Q: How does a 67-residue minibinder grip an exposed β-strand, where backbone hydrogen-bonding groups lie among both greasy and charged side chains? That is the problem posed by this site on an acyl-CoA thioester hydrolase from Cyanophyceae.

Target: MRLEPDTLSEPLIWFEYPIRVQPHHTDYGGVVWHGTYITWMESARVESLIAADTSLNRLVELGYDLPVVALEIRYRQPLRLGMQATVKTRLEPLNGIRLNWLYEIASNDPLPQLYLTAKVTLVTVNTAHRQVVRQMPSEVSEIIHQVVRYFNPKVSRISE

Starting binder: SPFVAFNHINPDGEPVLFFFNPELADEEDLRNFLYEALTPEQRAEFVRKLREADPAFADLAEEILRQ

Structure prediction before any mutation:
Amino acid sequence: MRLEPDTLSEPLIWFEYPIRVQPHHTDYGGVVWHGTYITWMESARVESLIAADTSLNRLVELGYDLPVVALEIRYRQPLRLGMQATVKTRLEPLNGIRLNWLYEIASNDPLPQLYLTAKVTLVTVNTAHRQVVRQMPSEVSEIIHQVVRYFNPKVSRISE
Amino acid sequence: SPFVAFNHINPDGEPVLFFFNPELADEEDLRNFLYEALTPEQRAEFVRKLREADPAFADLAEEILRQ
Repeated sequence: MRLEPDTLSEPLIWFEYPIRVQPHHTDYGGVVWHGTYITWMESARVESLIAADTSLNRLVELGYDLPVVALEIRYRQPLRLGMQATVKTRLEPLNGIRLNWLYEIASNDPLPQLYLTAKVTLVTVNTAHRQVVRQMPSEVSEIIHQVVRYFNPKVSRISE
Repeated sequence: SPFVAFNHINPDGEPVLFFFNPELADEEDLRNFLYEALTPEQRAEFVRKLREADPAFADLAEEILRQ
């Protein structure tokens, strides 16, 4: 019997996206500007879809998009030119039509320092009509639930 | 740009940057932001900025705050 952690105490699954601060990421004084953080978070999210064995392109081909409704960034300390860090992201279990993506950016040290946290809320939009989808077609729902399951799997108790 | 960008200190005292898209948001999103993310003092400034981007949504925000 293989044993896995108890599902009630199971650690959360995060996708990790390494970053290095380059000059074009910074503004006056070598500090990372707000737009860079948004770009890094989007890149991490898109790459996590690939890790979940799907892609944004599959939704686009079906005629749908995932625009941002709201974005909240909480700053702890600035990132500066030359620093290396990791963007961590995960998709929470569904809350109605909203896709709530959580982010942390932290140093790569053994005792990591937290640079920021964020929450990005997306909705599904039909691109032909530019309308928020309130009732998802099955093919869109399948893609979204595939990503939700990637981050929120049920863990089987493994017999050892 | 369709986003409203708002820098504020949340109720826990943390510096926060918030972007909000009034073209995609609904009343529930707006209500949650007004009451959970902003102090009463910050709400007037947020509504003023929202009015520059979307006057009709700003009217909705004022109606929510009057309730």

A: It lays its second strand alongside the target's, pairing backbones and adding salt bridges at either end. All structures and outcomes here are computed, not measured, so real binding may differ. Each variant is compared with the working design, the best so far.

Q: Binder F18, on that strand, rests against target A70, L71 and E72. Is F18→S favourable or unfavourable?

A: Neither; it is predicted to be neutral and is not kept. Serine only grazes target L71 and E72, suggesting that the ring's packing adds little.

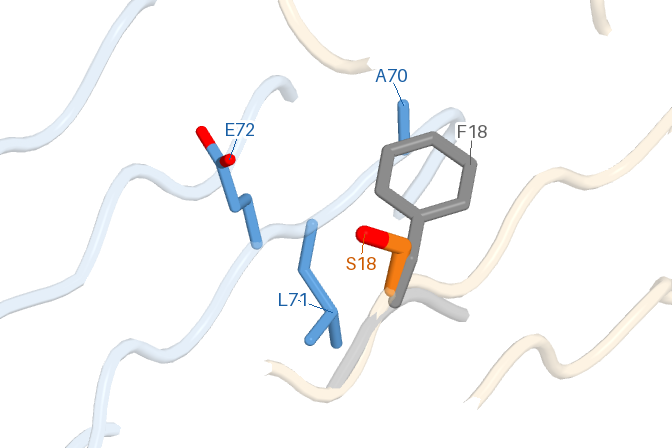
F18→S near target A70, L71 and E72, with the old side chain gray, the new one orange and target residues blue. The close-ups each come from a single predicted structure, whose polar contacts are dashed; the discussion ignores those that don't recur across predictions.

Q: Binder loop residue D26 forms salt bridges with target R98 and R134. Is D26→P bad news?

A: Yes, predicted binding suffers. Proline contacts target V69 and V123, which apparently cannot replace the charge pairing.

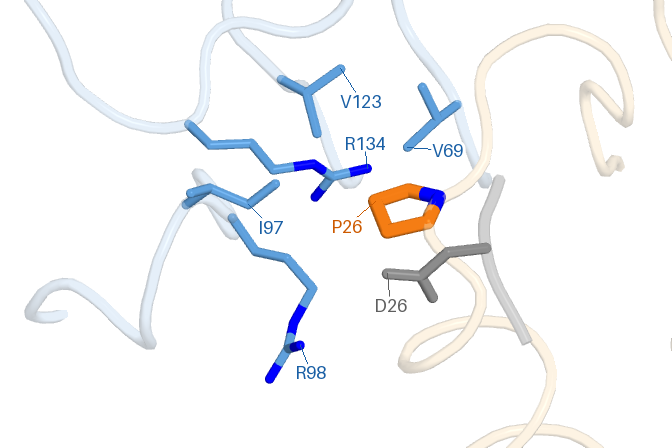
D26→P with target V69, R98, V123 and R134.

Q: Binder strand residue L17 touches target H34 and Y75 and hydrogen-bonds to I73; binder loop residue A25 grazes target V69. Do L17→I and A25→V make a weaker binder?

A: No, predicted binding is about unchanged, and neither stays. Isoleucine retains target I73 and Y75 but loses H34, while valine settles against V69. Gains and losses may cancel.

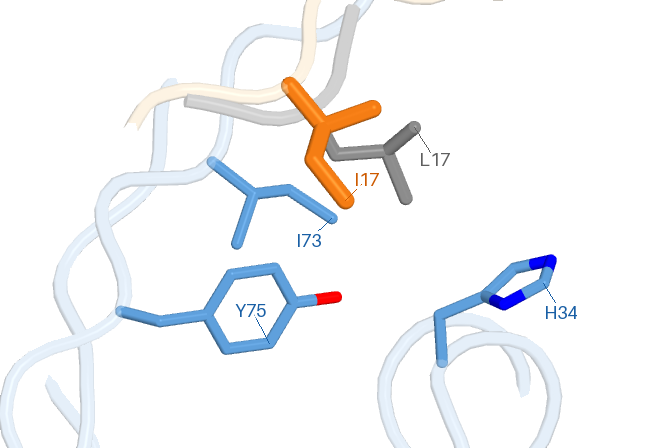
L17→I with target H34, I73 and Y75.

Q: Is D26→Y, replacing the partner of target R98 and R134, favourable or unfavourable?

A: Unfavourable, in the prediction. Tyrosine lies against target I97, V132 and R134 without salt bridges. Both uncharged replacements fare worse, so the negative charge probably matters.

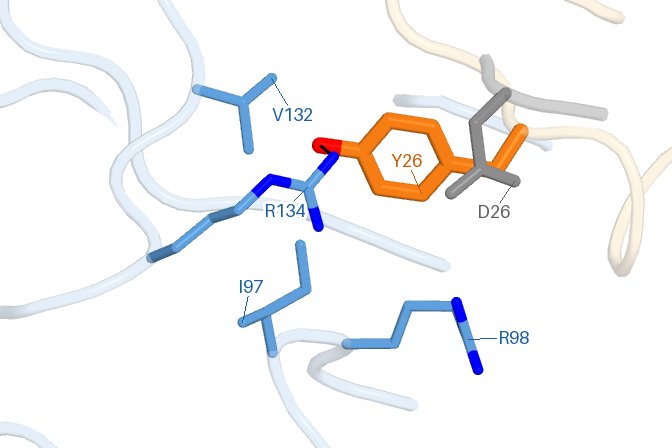
D26→Y with target I97, R98, V132 and R134.

Q: Binder strand residue F19 touches target I38 and L71; E28, in the binder's first helix, brushes target R98. Are F19→M and E28→Q bad news?

A: No, good news: predicted binding rises, and both enter the working design. Methionine keeps the packing and backbone bond with target L71, while glutamine has no lasting contact. A flexible side chain may suit the strand, but neither mutation is isolated.

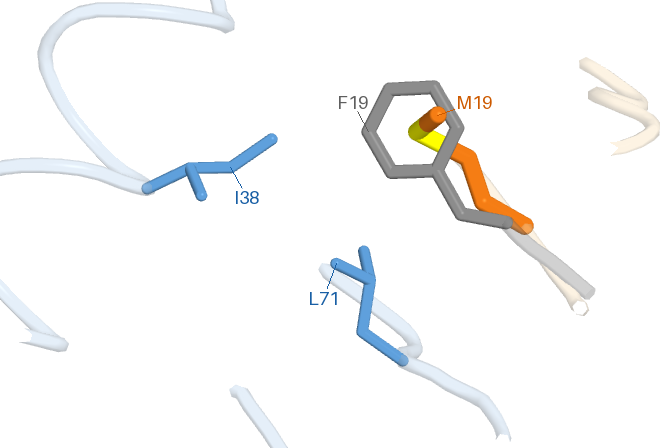
F19→M with target I38 and L71.

Q: Binder M19 sits against target L71, and binder loop residue L24 against target P67. Do M19→F and L24→E weaken binding?

A: Yes, it is predicted to weaken. Phenylalanine touches target V68, V69 and L71; glutamate touches P67 and V132 and pairs with R130. Binder F3, V16 and F18 lose contacts, so the additions may unsettle the fit.

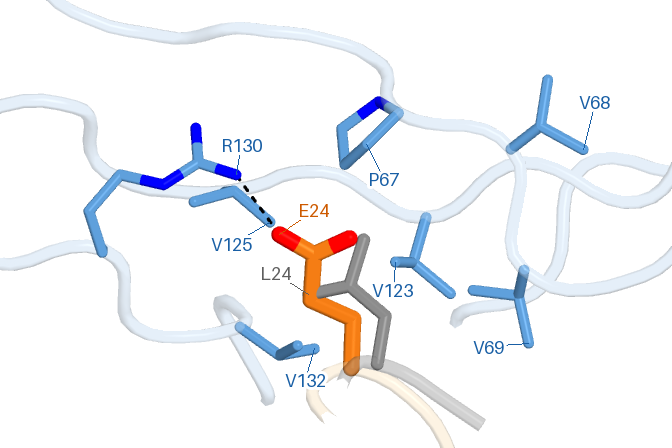
L24→E with target P67, R130 and V132.

Q: Binder F18 now leans on target A70. Is F18→S favourable here?

A: It looks neutral in the model, so F18 stays. Serine again skims target L71 and E72, and the ring seems dispensable.

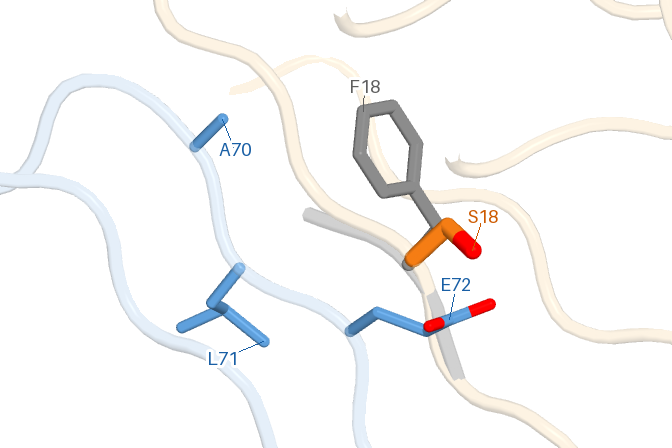
F18→S with target A70, L71 and E72.

Q: Are M19→E and L24→V, at the contacts with target L71 and P67, bad news?

A: No, the predicted news is neutral, and neither is adopted. Glutamate preserves the backbone bond and packing with target L71, while valine shifts to V69 and V123. Glutamate's unbranched stem may stand in for methionine's.

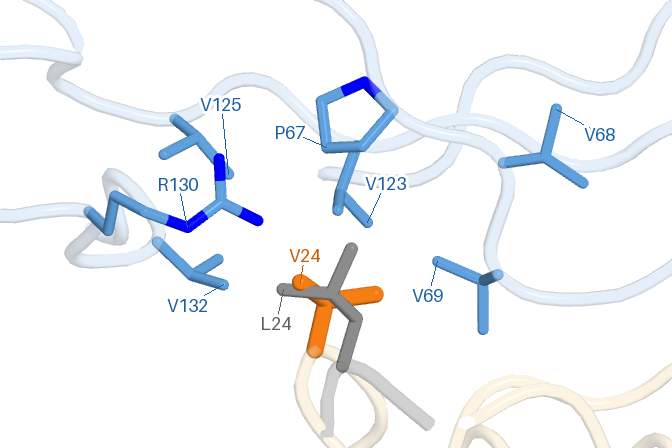
L24→V with target P67, V69 and V123.

Q: Binder strand residue F20 contacts target A70. Does F20→Y make a weaker binder?

A: Yes, a weaker one is predicted. Tyrosine still touches target A70, so the contacts do not explain it. Its hydroxyl may be awkward to accommodate.

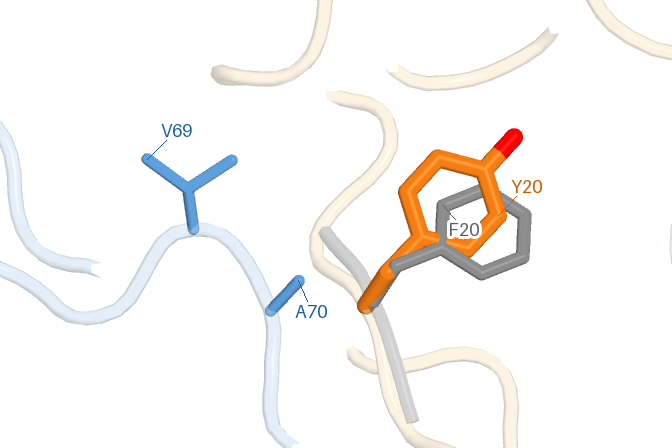
F20→Y with target V69 and A70.

Q: F57, in the binder's third helix, has no consistent target contact. Is F57→M favourable or unfavourable?

A: Favourable for predicted binding, and it is carried forward. Methionine also stays off the target, but contacts shift, with binder N21, L24 and D26 gaining packing as V16, F18 and F20 lose some. The effect is presumably indirect, through the binder's fold.

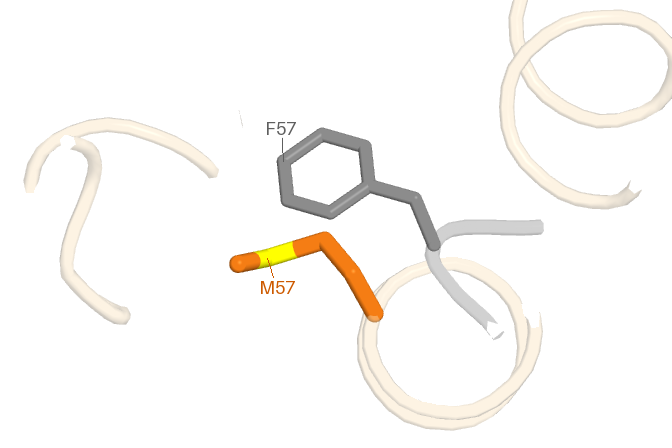
F57→M, with no target residue close enough to draw.

Q: N10, on the binder's first strand, grazes target R74, and binder F18 now touches target E72. Are N10→D and F18→S bad news?

A: No, modelled binding holds level, and the working design stands. Aspartate bridges to target R74 as binder E14 loses that bridge, probably an even trade. Serine makes only glancing contact.

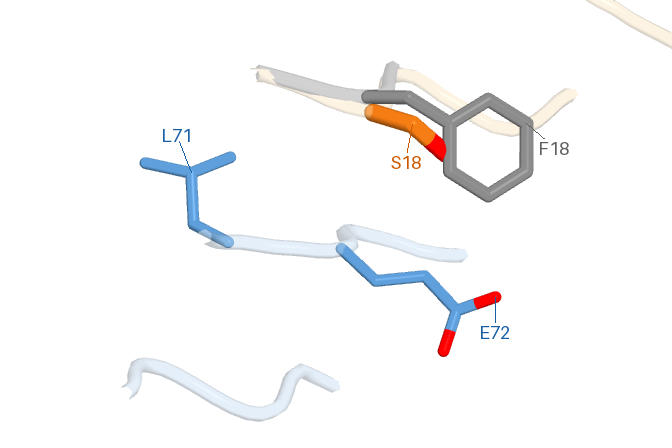
F18→S with target L71 and E72.

Q: Q42, in the binder's second helix, has no stable target contact. Does Q42→A, with F18→S beside target E72, weaken the binder?

A: No, it is predicted to be stronger, and both are kept. Alanine stays off the target, serine skims it, and binder V16 regains target E72. The earlier neutrality of F18→S points toward Q42→A or the combination, though the contacts offer no clear reason.

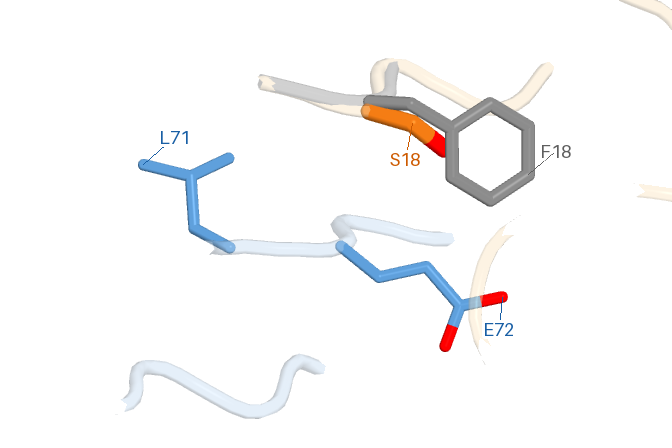
F18→S beside target L71 and E72.

Q: Binder A25 only brushes target V69. Is A25→F favourable or unfavourable?

A: Unfavourable, by prediction. The ring reaches target V69 and A70, but binder N21 loses its packing against V69. The bulk may displace the paired strand.

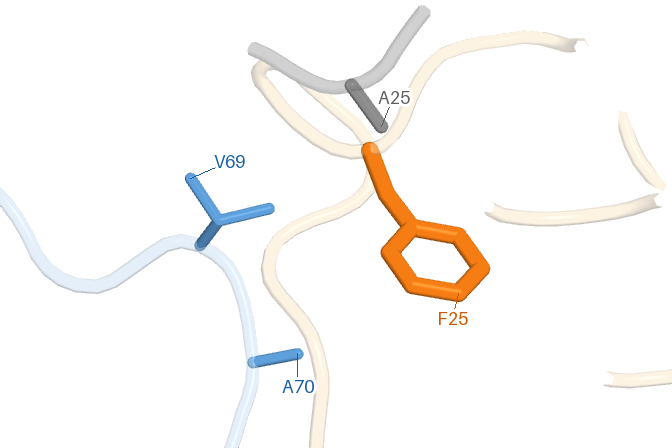
A25→F with target V69 and A70.

Q: In the binder's first helix, N32 grazes target R98 and A37 touches target E72. Are N32→D and A37→G bad news?

A: No, expected binding is much the same, and neither is retained. Neither new residue holds a target contact, suggesting that the old ones contribute little.

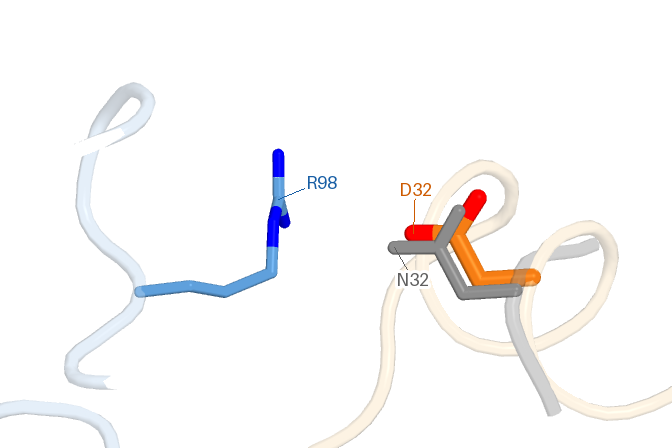
N32→D with target R98.

Q: Binder L17 and M19 contact and hydrogen-bond to target I73 and L71, respectively. Do L17→I and M19→I make a weaker binder?

A: Yes, far weaker in the prediction. Both backbone bonds survive, but binder I17 shifts its packing to target Y75, and binder P15 loses its backbone bond there. Branching close to the backbone may distort the pairing. L17→I is tolerated in an earlier design, so suspicion falls on M19→I or the pair.

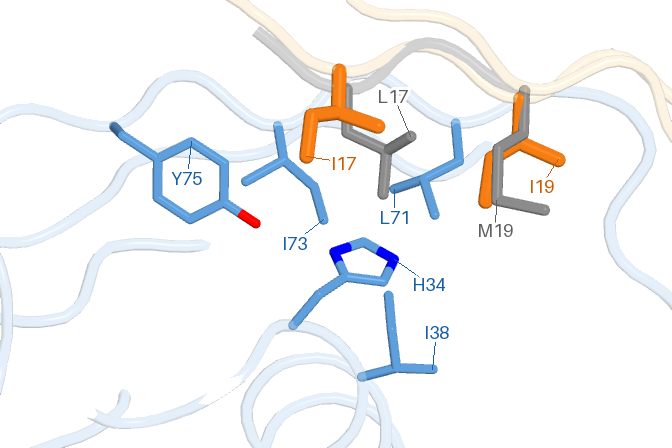
L17→I and M19→I with target L71, I73 and Y75.

Q: Binder L24 now nestles among target P67, V69 and V132, while binder N32 skims target R98. Are L24→V and N32→D favourable or unfavourable?

A: Unfavourable, as modelled. Aspartate bridges to target R98, but valine misses V132, and binder P15 loses its backbone bond to target Y75. Each mutation also appears in a neutral design, so the cost probably depends on context.

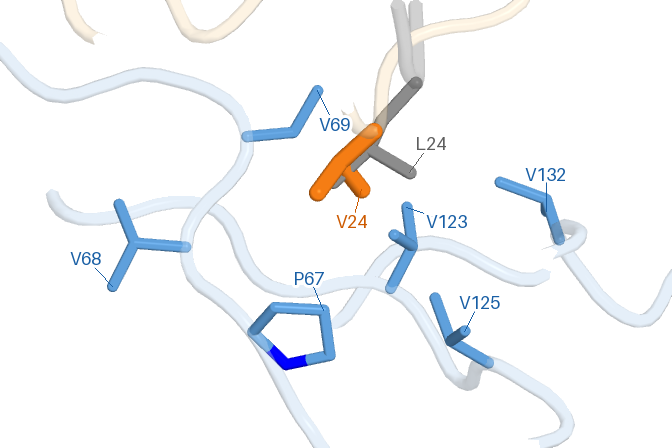
L24→V with target P67, V69 and V132.

Q: Binder S18 grazes target L71 and E72; E36, in the binder's first helix, bridges to target K119. Are S18→I and E36→Y bad news?

A: Yes, computed binding suffers. Isoleucine adds no firm contact, and tyrosine only brushes target E72. Since position 18 accepts both phenylalanine and serine, the lost salt bridge is the likelier cause.

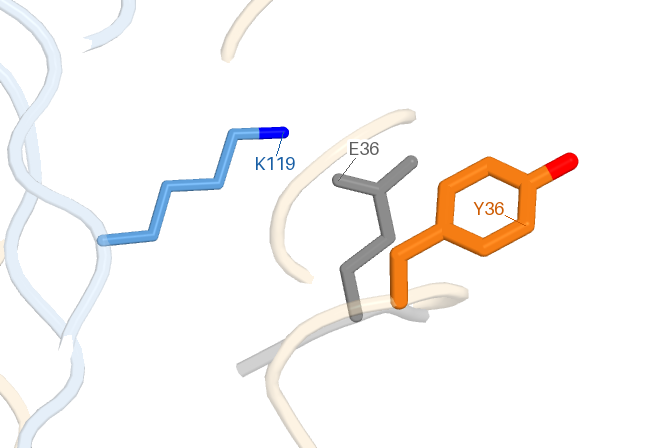
E36→Y with target K119.

Q: Which design is best overall?

A: The one carrying F18→S, F19→M, E28→Q, Q42→A and F57→M. It is predicted to bind far better than the start, with a confidently modelled interface.

Its sequence: SPFVAFNHINPDGEPVLSMFNPELADEQDLRNFLYEALTPEARAEFVRKLREADPAMADLAEEILRQ

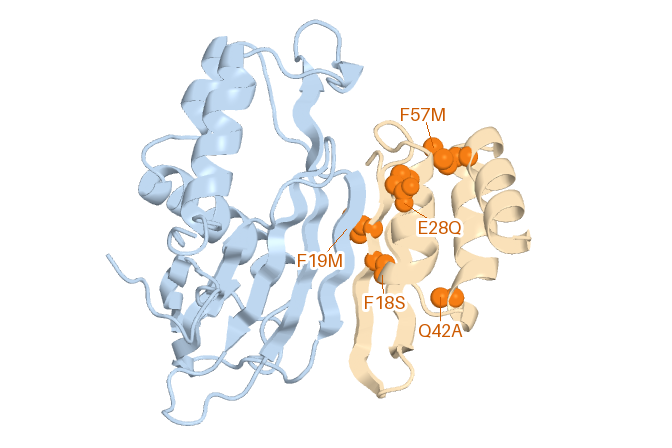
The final complex, with the target pale blue, the binder pale orange and side chains that differ from the start as orange spheres.

Q: What does this target want from a binder?

A: The predictions favour an intact strand pairing, with binder P15, L17, M19 and N21 bonded to the backbone of target Y75, I73, L71 and V69. Leucine suits position 17, a flexible, unbranched chain suits 19, and serine suffices at 18. Binder L24 covers the hydrophobic patch of target P67, V69 and V132.

They also favour acidic side chains facing the target's basic ones: binder D26 with R98 and R134 most clearly, then E36 with K119, alongside D29 with R98 and E14 with R76. Positions away from the interface, such as 57, can matter too.

They disfavour removing the charge at binder position 26, tyrosine at 20, a bulky ring at 25 and, above all, isoleucines at both 17 and 19.